User: A tyrosine on one of the target's helices lies amid the site where this nanobody is modelled. The target is a putative restriction endonuclease domain-containing protein from Rhodothermales.

Target sequence: MPSASRTAPRTWAELCNDPSLQDLPYKIETNARGQIVMSPTYAWHGKYAYRIARLLEDHLPDGQVSVELAIRTTEGTKVADAIWCSVERWGKIKDAYDAPIAPEICVEVLSPANTEAEMEAKQALYFEAGAKEVWLCDAEGTLSFYDASGARDRSRQVPSFPAQIES

Starting nanobody: EVQLVESGGGLVQPGGSLRLSCVGSGRLYIYDLVGWYRQAPGQEPEFLARIKLGGRTTYADSVKGRFTISRDLAKSTVYLQMDYLKPEDTAVYYCNAEKWNTGREAWGQGTQVTVSS

A model of the two together, with the target as the first chain:
């Protein structure tokens, strides 16, 4: 029988410090029960995340960007593919293993395996954690913008942000 | 954490140029900062240059105008172009990568640069 301490859900900090989980070709998250959830990473997926972060910094240079930033939610730790964050929120985030408050803009790059239900649930968690906008980027580089009230034609935070990310 | 390997050091005459490379073993693009430091024997480590995730660069005053940091994401590599080298540039040069959200930091093993006649 496994002991409770050996089978108990590990903290996000413990997962970050586990060498066996580093440099894997997977994005690591947790669910509401504290179980590890692994998603395959693709080269094109990282390329879009990086390009969106660069564009965000160009359009909003007074904040901070990051890629694969962990966010504490009521249903586990979720990893946003790209983010933009105000200086004020970044002060609360930069030293935490998972952010206690979501960045204002959280971006997810979709894989073909993602379902609409999965993405809707993840968006709701980011909004609950304090995000102002959640963006979805499909495999063709097309962005969809959302706030807590629903879909929008463009970002209210960055109205000039392109809806198509060039490959 | 990412493993960093520096290369491109060597012996060069004053006024010469070298290009250092820092190759990351994994997805270097997820790191918030990648930069270069140097340390001469008996000296404190010195910051030289860094490049942020978004592409913005910062340089120490001592090397501004002579050194240029750049990045090739496809090759998982960050470069330091060093021009107009002086004997005081002689040191071991180190690459560093930081991921703020996790507190992760990686250092390379260093590459020797020697500037002498």

Where does the binder sit?

Model: All structures and outcomes here are computed, and no binder has been made or assayed. With each chain numbered sequentially, CDR1 and CDR2 lie against that tyrosine, the target's Tyr50, and its strand from Val65 to Glu68. CDR3 reaches the target's Trp90 and Tyr97. Each variant is compared with the incumbent, the best design so far.

User: In CDR2, Lys52 forms a salt bridge with target Glu57 and a hydrogen bond to target Gln64, while Gly54's backbone bonds to Glu57. What does K52N+G54H do?

Model: Predicted binding is much weaker, and no reliable pose emerges. Losing the charge pair or crowding the glycine's spot could be responsible. The starting design stays.

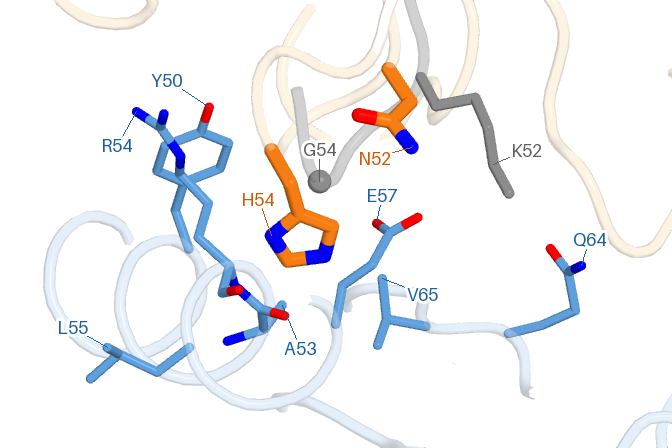
K52N+G54H is laid onto the starting pose near target Tyr50, Glu57 and Gln64, with old side chains gray, new ones orange and target residues blue. In every panel, a dashed line is a polar contact in that particular model; the discussion ignores those that don't recur across predictions.

User: Leu53, also in CDR2, rests on the target's Tyr50, Val65, Ser66 and Val67, with a backbone hydrogen bond to Tyr50. How does L53V fare?

Model: It comes out ahead in the prediction and becomes the incumbent. Valine touches the same four residues without the hydrogen bond, and CDR3 gains contacts with target Tyr97. A shorter side chain may fit more easily between helix and strand.

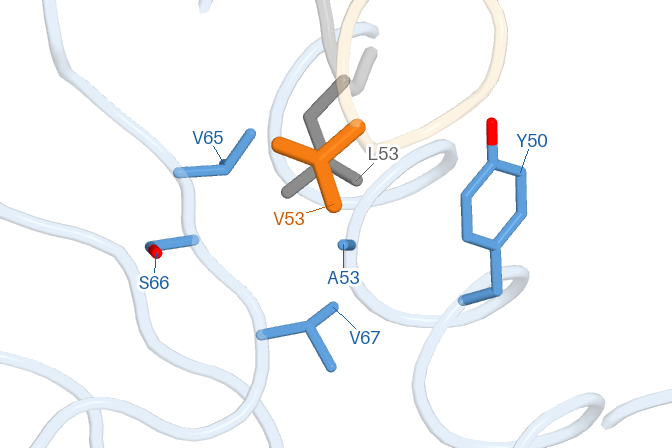
L53V is shown with target Tyr50, Val65, Ser66 and Val67.

User: Asn101 in CDR3 touches target Leu69 and hydrogen-bonds to the backbone of target Tyr97. What about N101D?

Model: The variant is far less likely to bind, by the model, and has no dependable pose. Aspartate keeps the shape but trades a hydrogen-bond donor for a negative charge, probably a poor match for nearby backbone carbonyls.

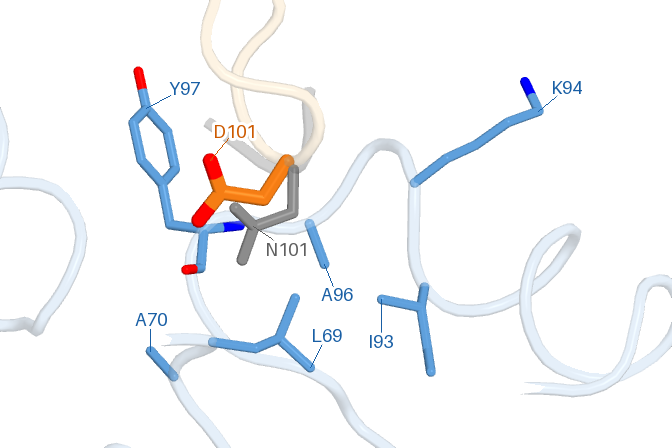
N101D is overlaid on the incumbent's pose beside target Leu69, Ala70 and Tyr97.

User: Arg27 in CDR1 pairs with target Glu68, touches Thr41 and bonds to Tyr26's backbone. Arg104 in CDR3 bonds to target Asn17. And R27W+R104S?

Model: The predicted effect is strongly negative, with no trustworthy placement. Tryptophan cannot make the salt bridge, and serine may be too short to reach the target. Either loss could explain it.

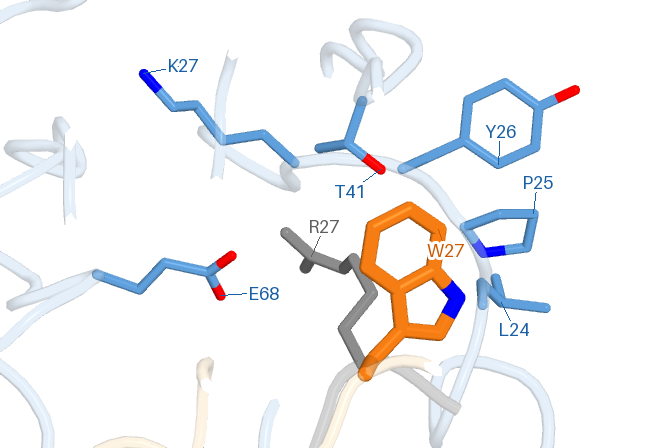
R27W is shown near target Tyr26, Thr41 and Glu68.

User: Ile30 in CDR1 leans on target Glu68. What happens with I30K?

Model: It is expected to hurt badly, and the model cannot place the binder convincingly. Lysine might seem a natural partner for glutamate, but the binder's Arg27 already fills that role, and a long, charged side chain may not fit here.

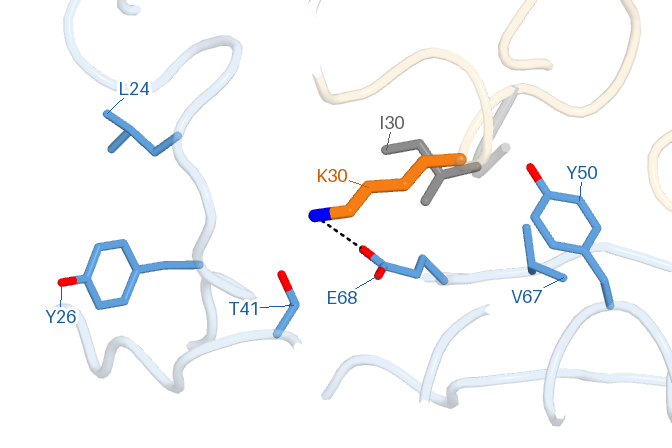
I30K is shown among target Tyr50, Val67 and Glu68.

User: In CDR3, Trp100 lies against target Trp90, and Gly103 has no lasting contact. What comes of W100I+G103K?

Model: Predicted binding is stronger, so both edits carry forward. Ile100 still meets Trp90, suggesting that a smaller hydrophobic group suffices. Lys103 only grazes the target's Lys94, Asp95 and Tyr97. The credit cannot be divided.

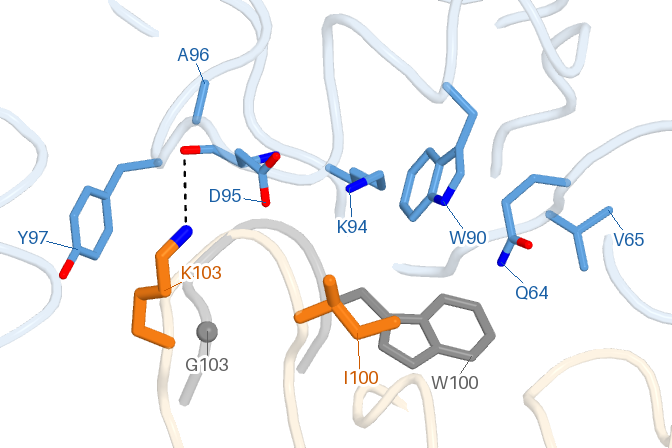
W100I+G103K is shown with target Trp90, Lys94, Asp95 and Tyr97.

User: Gly26 in CDR1 just brushes target Asp23, and Asn101 bonds to target Tyr97's backbone. How about G26N+N101Q?

Model: The predicted effect is positive, making this the incumbent. Asn26 lies against target Asp23 and bonds to the backbone there and at Leu24. Gln101 contacts the target's Leu69, Ala70 and Tyr97, bonding to Ala70's backbone. Neutral amides plausibly suit these exposed backbone groups, though either edit could account for the gain.

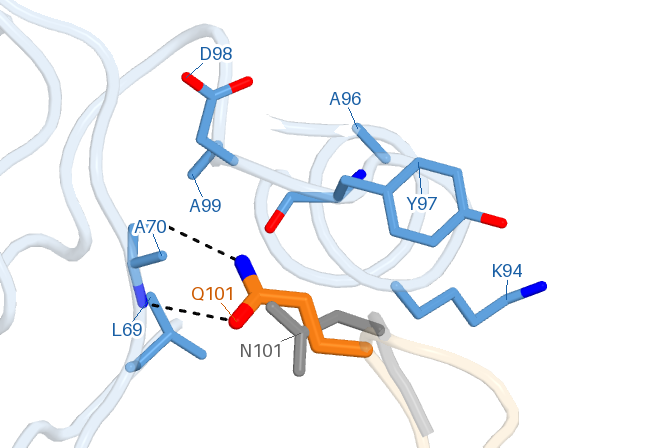
N101Q is shown with target Leu69, Ala70 and Tyr97.

User: R27N+Q101M replaces that glutamine, along with the arginine that holds the target's Tyr26, Thr41 and Glu68. What is the result?

Model: It falls far behind in the prediction. Asn27 keeps no consistent contact. Met101 spreads over the target's Leu69, Ile93 and the stretch from Ala96 to Ala99, but lacks the bond to Ala70. That broader packing apparently does not make up for the lost polar interactions.

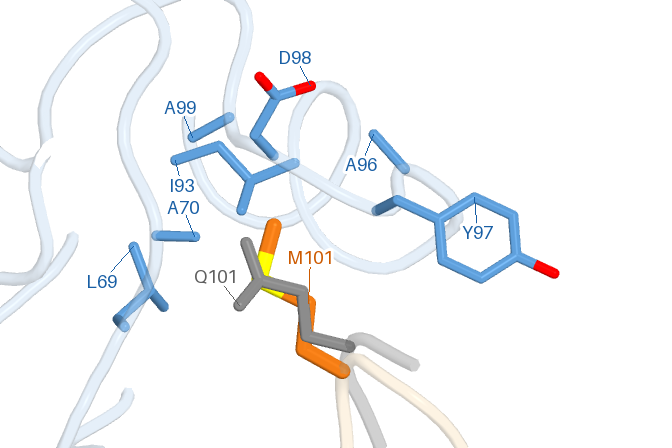
Q101M is shown with target Leu69, Ile93 and Tyr97.

User: Arg56 in CDR2 forms a salt bridge with target Glu57. What does R56I change?

Model: Predicted binding is about the same, and the incumbent stays. Ile56 rests against the target's Arg54 and Glu57. The salt bridge seems dispensable here, perhaps because packing replaces it.

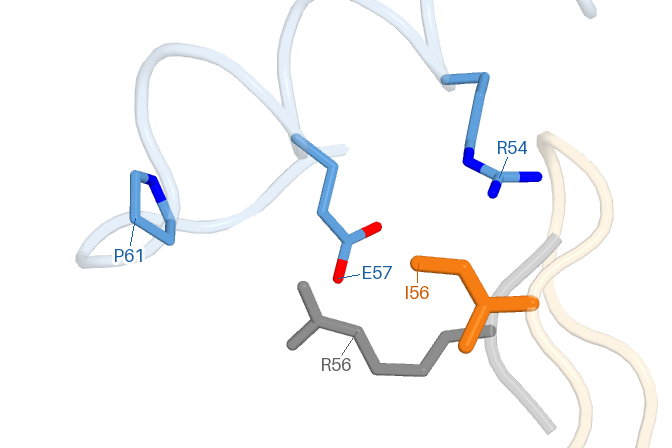
R56I is shown beside target Arg54 and Glu57.

User: In CDR3, Lys99 bonds to the backbone of target Val67 and Glu68, and Ile100 touches target Trp90. And K99R+I100L?

Model: The predicted effect is roughly neutral, so neither edit is kept. Arg99 retains the bond to Glu68, and Leu100 still meets Trp90. Both swaps preserve the side chain's character, which probably explains the tie.

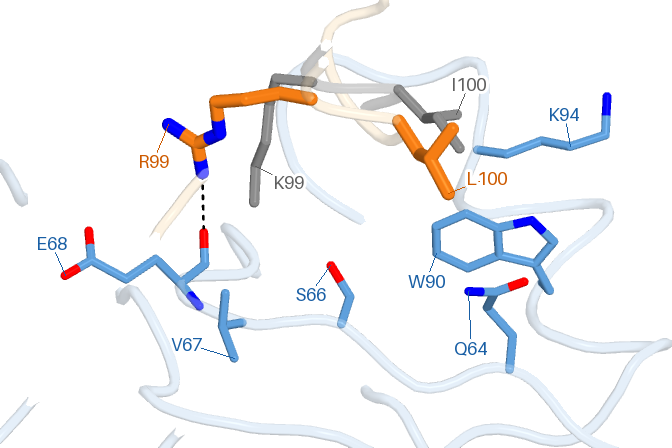
K99R+I100L is shown with target Val67, Glu68 and Trp90.

User: Back in CDR1, Ile30 contacts target Glu68, and Asp32 bonds to target Ser66. How does I30A+D32Q do?

Model: It is more likely to bind, by the model, and takes over as incumbent. Ala30 still touches Glu68, while Gln32 bonds to target Val67's backbone. Less bulk, or less negative charge near Glu68, may help. The gain comes even though the binder's Lys52 loses its salt bridge to target Glu57.

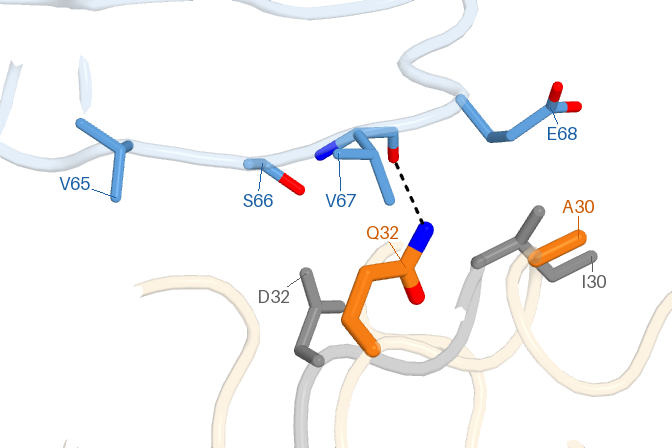
I30A+D32Q is shown along target Ser66, Val67 and Glu68.

User: Val53 sits on the target's Tyr50, Ser66 and Val67, and Ile100 on its Trp90. What if V53L+I100W restores both starting residues?

Model: Predicted binding is far weaker. Leu53 regains its backbone bond to Tyr50, and Trp100 adds target Gln64, but the binder's Asn26 loses a bond to target Asp23. The larger side chains may shift the binder, loosening CDR1.

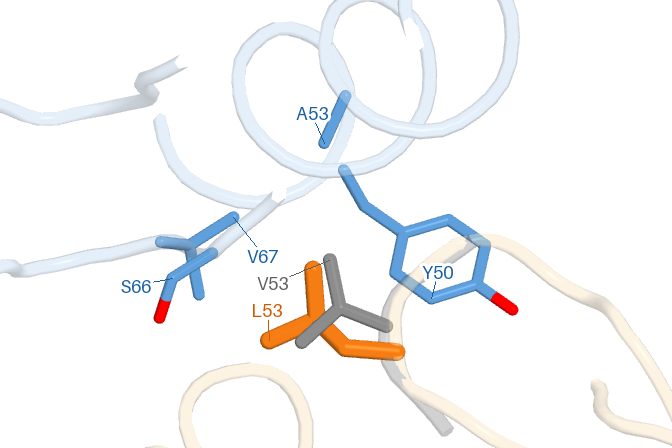
V53L is shown with target Tyr50, Ser66 and Val67.

User: What about V53M alone, replacing the valine at those same three target residues?

Model: That is expected to hurt considerably. Methionine touches all three, but the binder's Tyr29 loses its packing and hydrogen bond with target Tyr50. The extra length probably disturbs the neighboring loop, consistent with valine outperforming leucine.

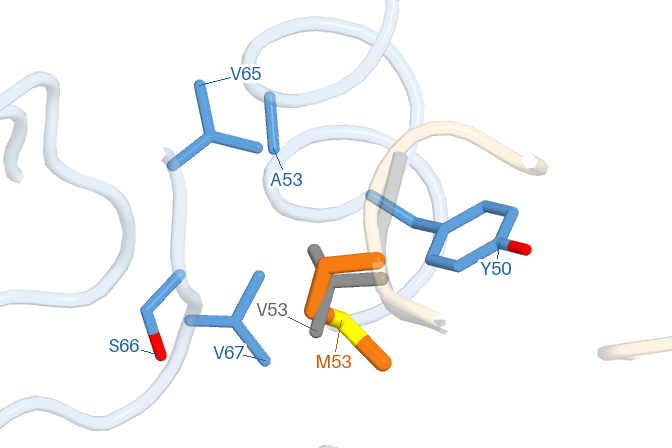
V53M is shown against target Tyr50, Ser66 and Val67.

User: Lys99 now only skims target Gln22. Gln101 contacts the target's Leu69, Ala70 and Tyr97, bonding to the backbone of Ala70 and Ala96. What does K99H+Q101M give?

Model: The variant comes out far behind in the prediction, without a credible pose. Methionine's side chain cannot make those hydrogen bonds, a plausible cause, though histidine may contribute too.

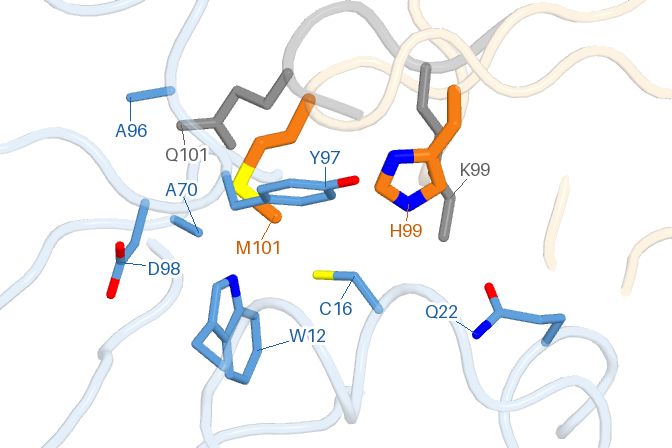
K99H+Q101M is laid onto the incumbent's pose near target Gln22, Ala70, Ala96 and Tyr97.

User: Gly54's backbone bonds to target Arg54, and Thr102 in CDR3 touches the target's Cys16 and Tyr97. How does G54N+T102S compare?

Model: Predicted binding is essentially unchanged, and the incumbent remains. Asn54 touches and bonds to target Glu57, while Ser102 keeps both of threonine's partners. Small polar residues appear tolerated at both positions.

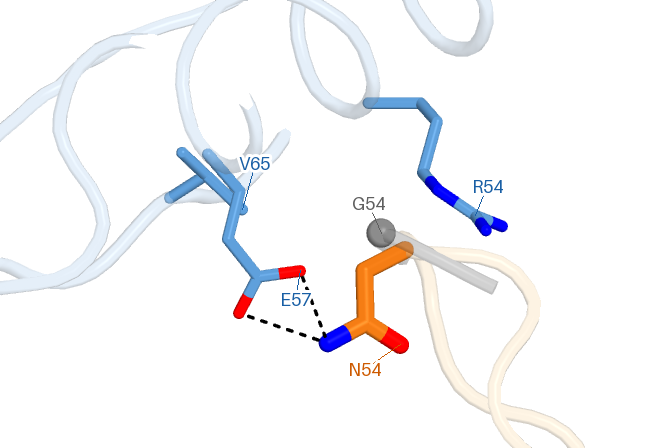
G54N is shown near target Arg54 and Glu57.

User: V53L+R56I alters the valine on the target's Tyr50, Ser66 and Val67, and the arginine paired with its Glu57. What happens?

Model: The predicted effect is sharply negative. Leu53 adds target Val65, Ile56 hardly reaches Glu57, and the binder's Asn26 again loses a bond to target Asp23. R56I alone is neutral in an earlier design, so leucine is the likelier cause.

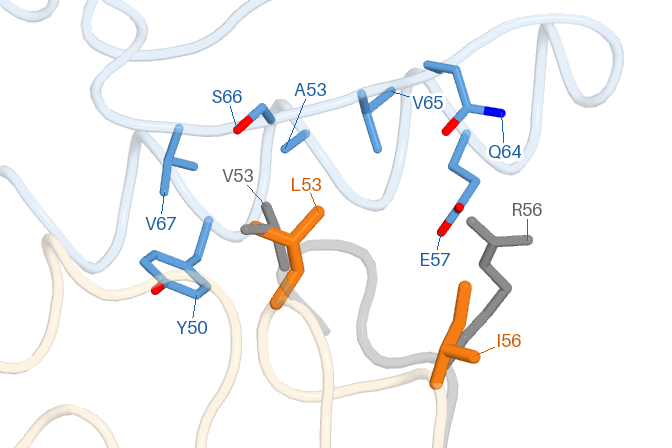
V53L+R56I is shown with target Tyr50, Glu57, Val65 and Val67.

User: Which design is best overall, and what does this target want?

Model: The I30A+D32Q variant is best. It carries G26N+I30A+D32Q+L53V+W100I+N101Q+G103K and comes out far ahead of the start in the prediction, with a confidently modelled interface.

Final nanobody: EVQLVESGGGLVQPGGSLRLSCVGSNRLYAYQLVGWYRQAPGQEPEFLARIKVGGRTTYADSVKGRFTISRDLAKSTVYLQMDYLKPEDTAVYYCNAEKIQTKREAWGQGTQVTVSS

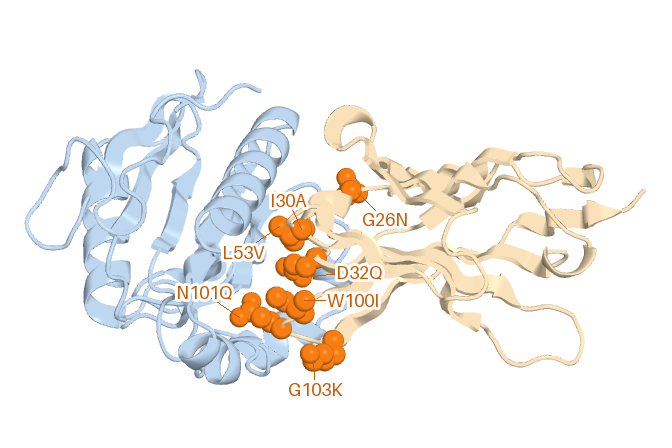
The final complex shows the target in pale blue, the binder in pale orange and side chains that differ from the start as orange spheres.

The predictions favor compact valine at binder position 53, which joins Tyr29 around the target's Tyr50. They favor neutral amides at binder positions 26, 32 and 101, bonding to the target's backbone at Asp23, Val67, Ala70 and Ala96. Binder Arg27 pairs with target Glu68, with small alanine at 30 nearby, and isoleucine or leucine at 100 covers target Trp90. Most of these preferences rest on paired edits, while binder positions 54, 56 and 102 allow some variation.

The predictions argue most directly against leucine or methionine at binder position 53, lysine at 30 and aspartate at 101. Replacing Arg27, putting methionine at 101 and K52N+G54H also look unfavorable, though the individual edits are never isolated.